The target is a DUF2314 domain-containing protein, or possibly one domain of it.

Target sequence: MTELPPGFRQIRLELAREKGHPEGARNFGYSFVAPLDESGHIDPALWAKHRDACRVLRFRPDEADESGHLVRRPGGSWAFRYDIHGSDDDEAGYRFGEEKFDVGEYVSIREDEDEIHTFRVVSVESLR

Starting nanobody, numbered sequentially along the chain: EVQLVESGGGLVQAGGSLRLSCVASGIPLEYSILAWYRQPPGNERDWVATIFLLLKVYADSVKGRFTVSRDNAKNTLYLQMNSLEPEDTATYYCWDSTAKIWGQGTLVTVSS

Modelled complex:
Amino acid sequence: MTELPPGFRQIRLELAREKGHPEGARNFGYSFVAPLDESGHIDPALWAKHRDACRVLRFRPDEADESGHLVRRPGGSWAFRYDIHGSDDDEAGYRFGEEKFDVGEYVSIREDEDEIHTFRVVSVESLR
Amino acid sequence: EVQLVESGGGLVQAGGSLRLSCVASGIPLEYSILAWYRQPPGNERDWVATIFLLLKVYADSVKGRFTVSRDNAKNTLYLQMNSLEPEDTATYYCWDSTAKIWGQGTLVTVSS
């Protein structure tokens, strides 16, 4: 195994303000690893070469954390697929589009069929 | 095949320190989401700490006293335990979320 090339970041997302969370929530979100291009979007070629490193940790208040990995969907969108779902159900992953991951940007993630939440990018840390 | 082996447990007096090690083979630990759990005698396995690259999180009961770390060159996960209390007595396990495997555990006994 070789070290990751430049461009890999550990990204933290925290729940943005919404009904029920008027100041957002720091313990409601994700931490994940992805290669970002200069525009702050996930680089699909580097992702494809280093899939095993592109892990995600999902955290929620009053729930056990879930771990998984970043996957690319047909059509070019992204999802988090969690280890506990071990099934072949593609809809078990949480989905998002081609978002920009710079601190202060917002990312909408569909977490269930009926539930979309917006998260704020709170950190983007270089792994080198 | 993936294997985790814990070591470093033993008998220690209250207020003392121990460092536990978890050596992995068959998978590099660097990019894994790794955790320490502990099982007190007669009780369920409780989460202690998680490490995921730059992220380290701790159970409230150990925050400030325990530190999780990783040495990538040795493919080893550590748990530094300071200011030990009798309530920390347990078998400590490492967990790798990628391989979904546990180590065999290492017993820590804290005497008063």

Nothing here is measured: every structure and every effect on binding is a computed prediction.

What does F52Y, in the nanobody's CDR2, do? The mutant ranks far worse and cannot be placed reliably on the target. In the starting design, F52 lies against target strand residues S31, F32, V33, R55, V56 and L57, and makes a backbone hydrogen bond to the target's Q10. Tyrosine adds only a hydroxyl, which this largely nonpolar patch may struggle to accommodate.

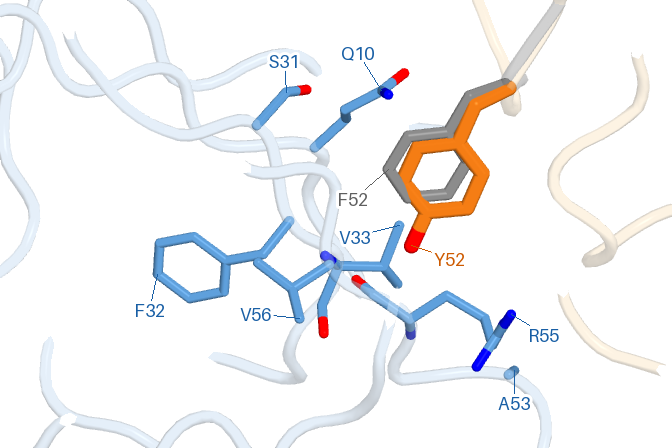
F52Y laid onto the earlier design's pose, with the old side chain gray, the new one orange, and target residues including Q10, V33 and R55 blue. Each close-up shows one of several predicted models, with close polar atoms joined by dashes; the discussion ignores those that don't recur across predictions.

How does K100R, in CDR3, fare? It is expected to help, and becomes the best design so far. The lysine touches the target's D83 and hydrogen-bonds to its backbone, whereas the arginine only grazes D83, I84 and H85. These contacts do not explain the gain.

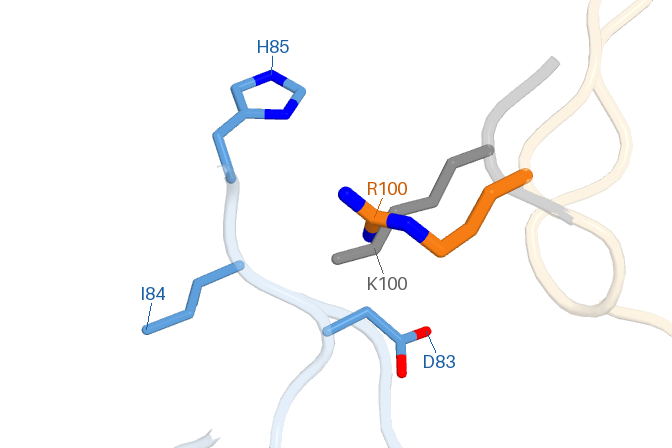
K100R beside target D83, I84 and H85.

What if F52W, L54F and V57N are added together in CDR2? Predicted affinity is far higher, and all three are carried forward. W52 covers the phenylalanine's patch plus target V56, F54 extends from target E125 to L127, and both keep their backbone bonds to Q10. N57 hydrogen-bonds to target R12, where valine had no lasting contact.

Elsewhere, the binder's W47 and T50 engage target D65, while its S97 loses a bond to R55. Larger rings plausibly cover the strands better, but no single mutation can be credited.

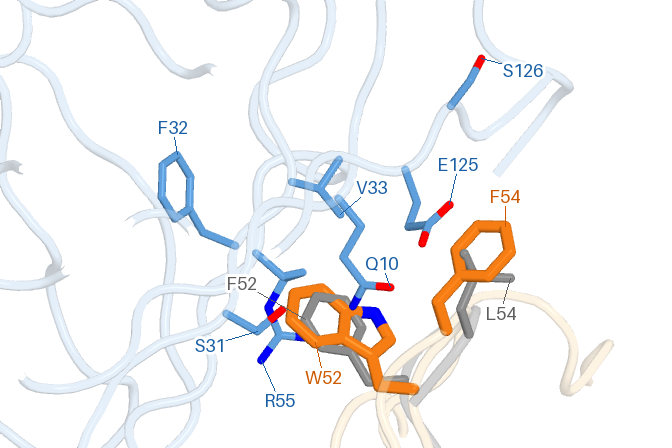
F52W and L54F with target Q10, V33, R55 and E125.

What about L53I and F54N in CDR2, with T98L in CDR3? This mutant ranks worse. I53 retains the contacts with target Q10 and L127. N54 gives up L127 but adds hydrogen bonds to Q10, E125 and the backbone of S126, while L98 loses threonine's bond to target R55. The new polar contacts may not repay the loss of the ring, though the three effects cannot be separated.

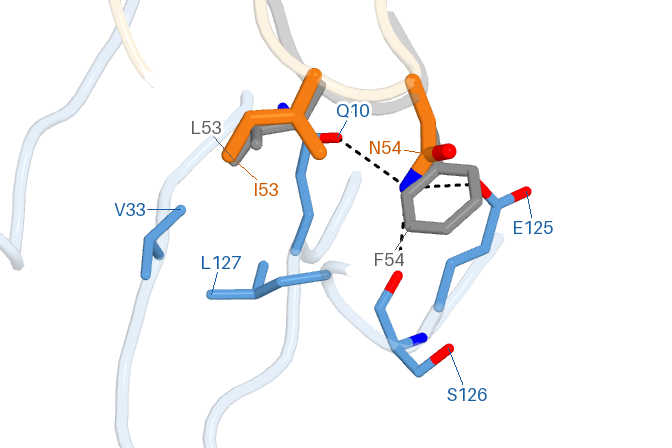
F54N and L53I with target Q10, E125, S126 and L127.

And W52F, F54S and S97A in combination? The result is expected to be a much weaker binder. F52 no longer reaches target V56, and S54 hydrogen-bonds to Q10 and E125 in place of the ring's contact with E125 and L127. Residue 97 stays at the fringe, and the binder's L53 and N57 let go of target L127 and R12. Shrinking both aromatic residues is a likely cause.

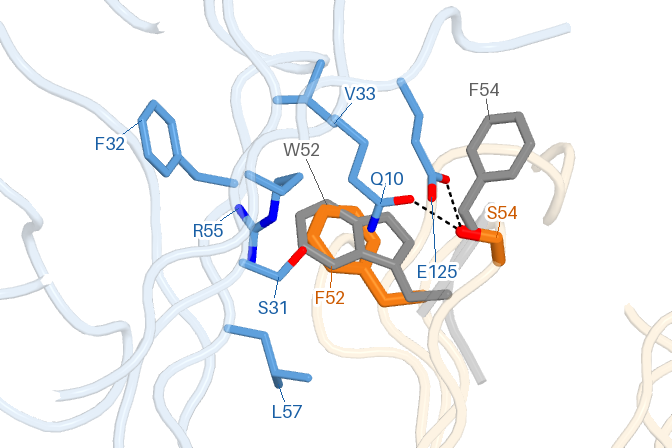
W52F and F54S with target Q10, V33, L57 and E125.

What happens with L55F in CDR2? Predicted affinity is higher, making this the best design so far. Leucine touches only the target's L57, whereas phenylalanine also reaches S31, F59 and D65. The binder's N57 shifts from target R12 to D65, and its W47 gains E63. The broad ring seems to cover surface that leucine leaves bare.

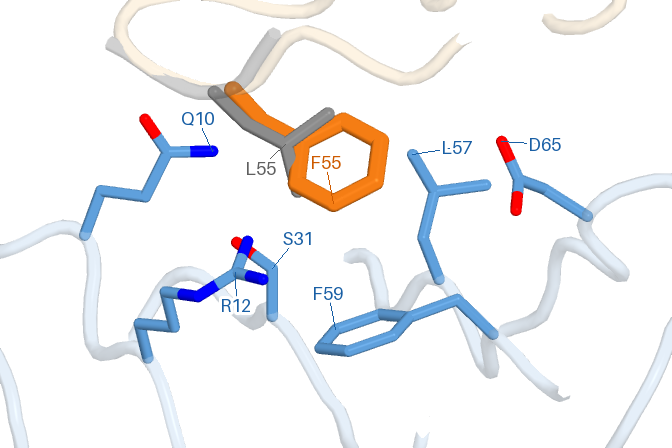
L55F with target S31, L57, F59 and D65.

Does T98D in CDR3 change anything? It ranks about the same and is not kept. Threonine now only brushes the target's R55, and aspartate forms a salt bridge with it. At the edge of an interface, such a pair may gain little over contact with water.

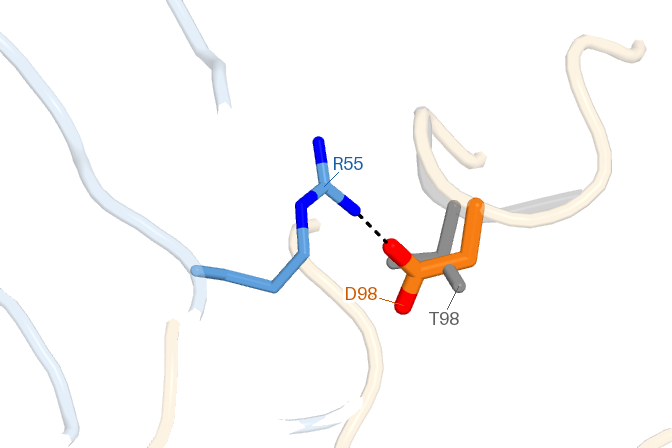
T98D beside target R55.

How about T50P in CDR2? It is predicted to be very harmful, and no dependable binding arrangement emerges. T50 hydrogen-bonds to the target's D65. Proline has neither a hydroxyl nor a backbone NH, and it restricts the chain, so it may both remove that bond and distort the approach to residue 52.

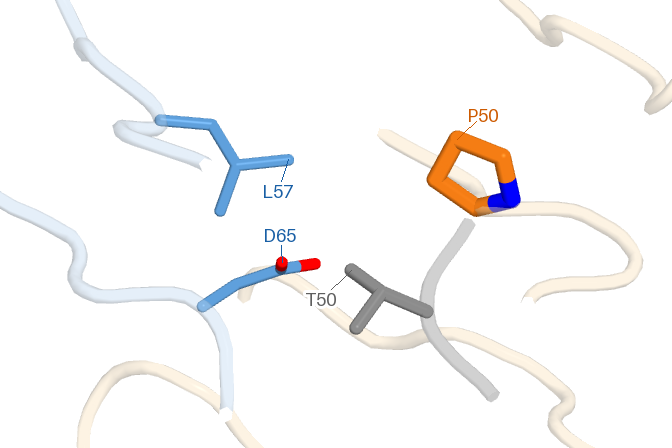
T50P with target L57 and D65.

What does a hydroxyl do in F55Y? It is predicted to be harmless, without helping, so F55 stays. Tyrosine keeps the contacts with target S31, L57, F59 and D65 and adds a hydrogen bond to D65. Here the hydroxyl finds a partner, but the ring appears to do the work.

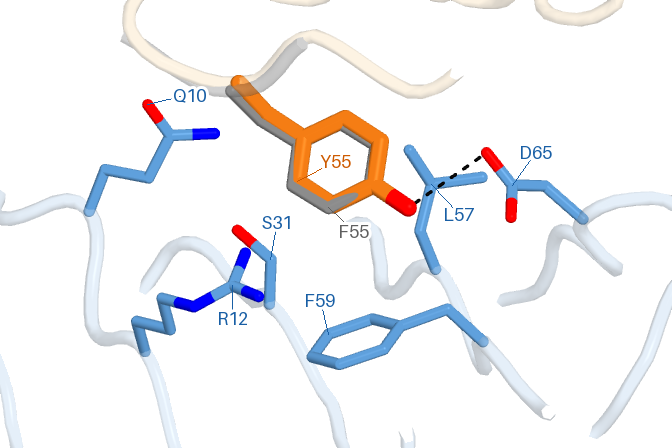
F55Y with target S31, L57, F59 and D65.

What is the effect of P28T in CDR1? Predicted affinity is essentially unchanged, and proline stays. Neither residue makes a persistent contact with the target, which probably leaves little to gain or lose.

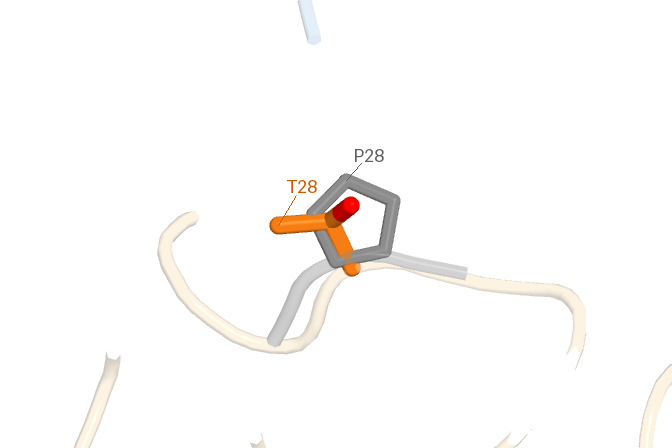
P28T, with no target residue close enough to draw.

And L29I next door? This mutant ranks level with the best design so far and is set aside. One nonpolar side chain replaces a similar one, and neither settles against the target.

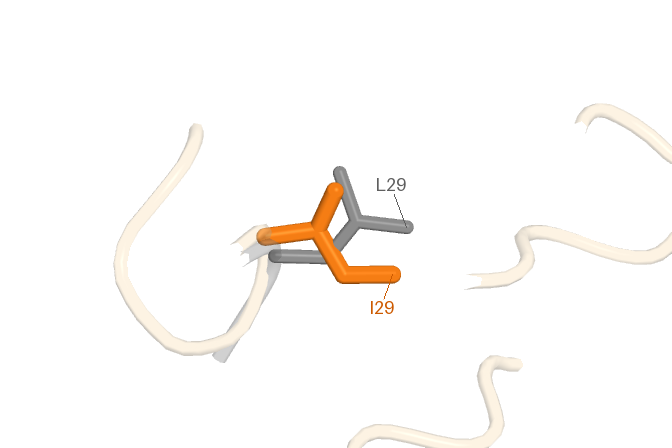
L29I, with no target residue near enough to show.

How does F55N compare? It is expected to hurt. Asparagine keeps the contact with target S31 and hydrogen-bonds to R12, but gives up L57, F59 and D65. The binder's N57 also picks up R12 and F59, without rescuing the mutant. Alongside leucine, phenylalanine and tyrosine, this suggests that position 55 benefits more from a ring than from hydrogen bonds.

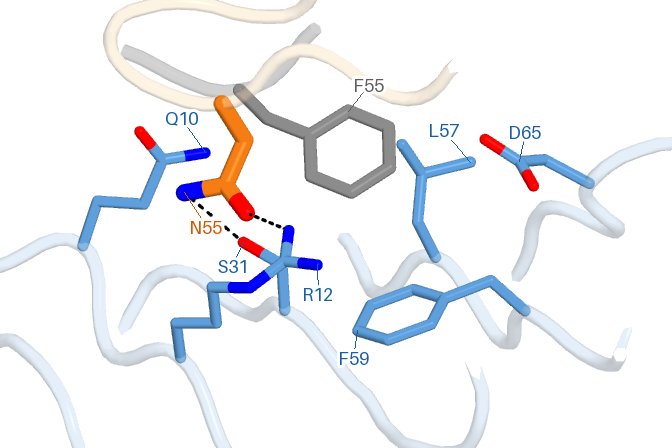
F55N with target R12, S31, L57 and F59.

What does L53G do to CDR2? Predicted affinity is far lower. Leucine rests against the target's Q10 and L127, while glycine scarcely meets Q10 and loses L127. Removing the side chain probably costs nonpolar contact, and may also loosen the backbone between the binder's W52 and F54.

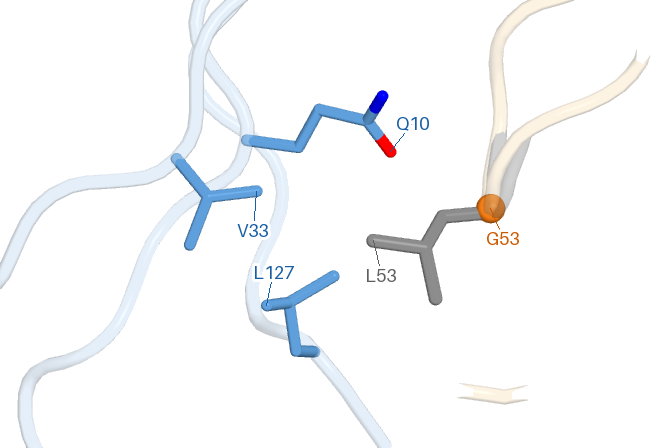
L53G with target Q10, V33 and L127.

What if W52F and F54S come with K56T, also in CDR2? The mutant ranks far worse. Residue 56 has no regular target contact either way. F52 again loses target V56, and S54 trades the ring's contacts for hydrogen bonds to Q10 and E125. The binder's L53 and F55 also lose L127 and D65, respectively. Two mutants with different third mutations now implicate the shared pair, without telling us which member matters more.

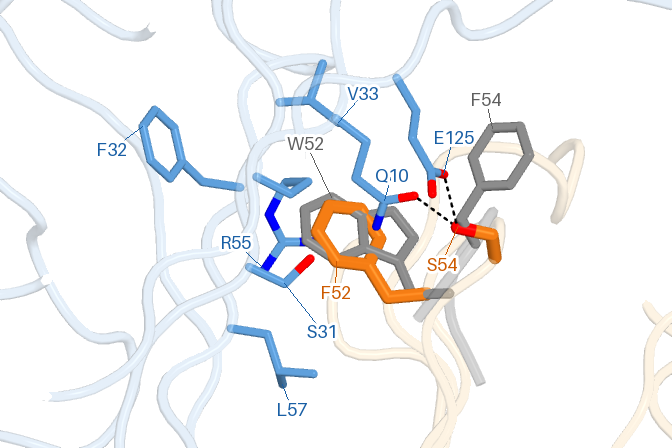
W52F and F54S with target Q10, V33, R55 and E125.

What comes of I33L in CDR1 with L53S and F54M? These are expected to hurt greatly. L33 keeps target L57 but exchanges R55 for S67. S53 loses L127 and only skims Q10, and M54 makes no sustained contact. Both backbone bonds to Q10, from binder residues 52 and 54, disappear. CDR2 seems to have slipped, and new contacts with target R128 and I84 do not appear to compensate.

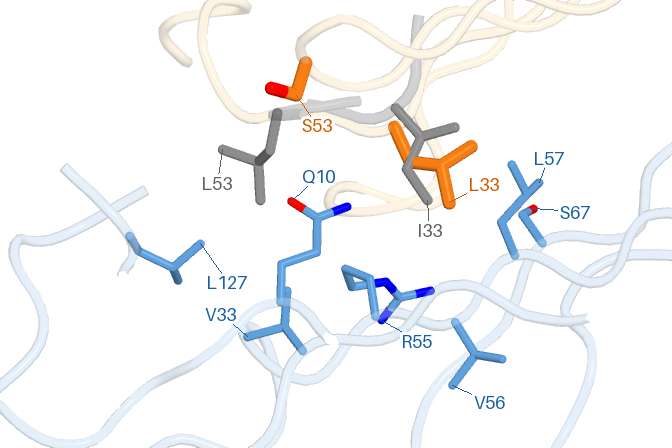
I33L and L53S with target Q10, R55, L57, S67 and L127.

How does W52Q fare by itself? This mutant is expected to be a weaker binder. Glutamine preserves the backbone bond to target Q10 but loses all of tryptophan's contact with the patch around V33 and L57, so that coverage probably matters. The penalty is smaller than for F52Y, perhaps because a flexible polar side chain can move aside, although the two start from different designs.

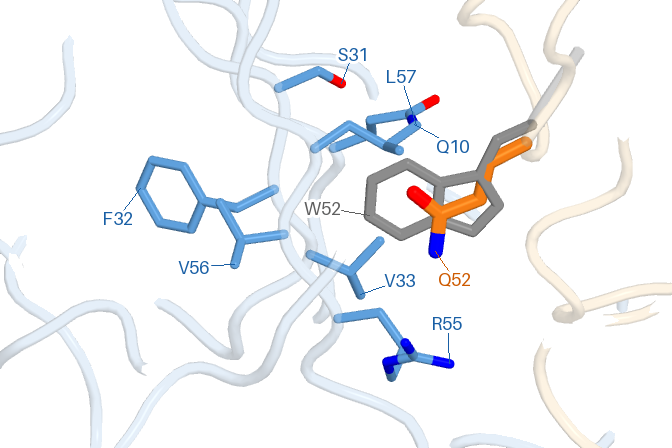
W52Q with target Q10, S31, V33 and L57.

And what does T98I do? Predicted affinity holds about steady, so threonine stays. Isoleucine leans on the target's R55 more fully than threonine does. With aspartate also neutral, the nature of this contact seems to matter little.

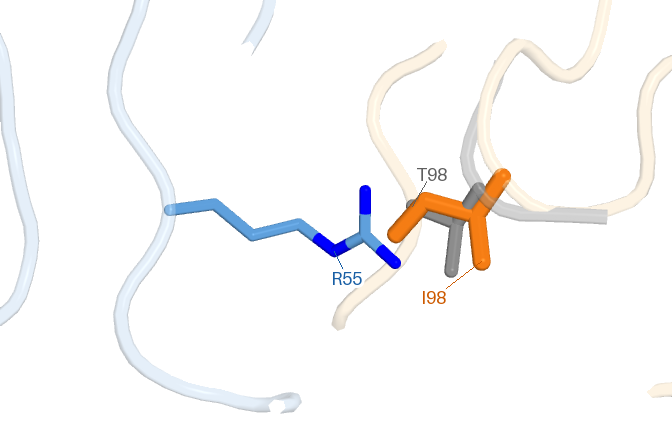
T98I beside target R55.

The best design overall carries F52W, L54F, L55F, V57N and K100R. It ranks far better than the start, and its interface is predicted with confidence.

Final sequence: EVQLVESGGGLVQAGGSLRLSCVASGIPLEYSILAWYRQPPGNERDWVATIWLFFKNYADSVKGRFTVSRDNAKNTLYLQMNSLEPEDTATYYCWDSTARIWGQGTLVTVSS

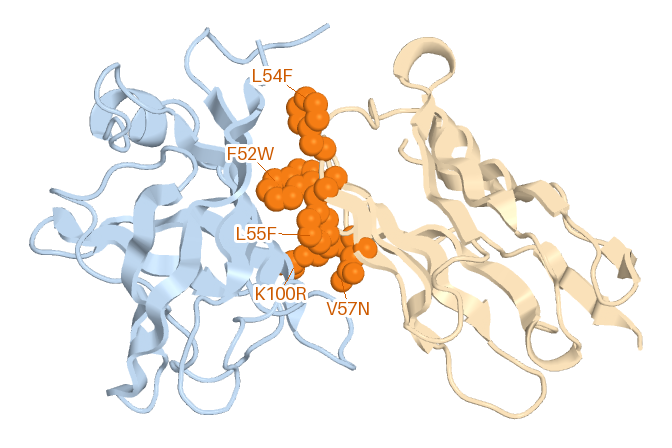
The final complex, with the target pale blue, the binder pale orange and side chains that differ from the start as orange spheres.

What, then, does this target want from a binder? The predictions favor a CDR2 that lays large hydrophobic side chains across the target's strands while making backbone hydrogen bonds to Q10. They favor tryptophan at binder position 52, over the target patch around V33 and L57, and leucine at 53, against Q10 and L127. Position 55 suits phenylalanine or tyrosine, reaching target L57 and F59. Phenylalanine at 54 covers target E125 and L127, though it is only ever tested alongside other mutations.

Around this core, the binder's W47, T50 and N57 meet target D65, and R100 is preferred to lysine for reasons that remain unclear. The substitutions tried singly at binder positions 28, 29 and 98 make little difference. The predictions argue against proline at 50, tyrosine or glutamine at 52, glycine at 53, and exchanging the CDR2 rings for small polar side chains, even when those add hydrogen bonds.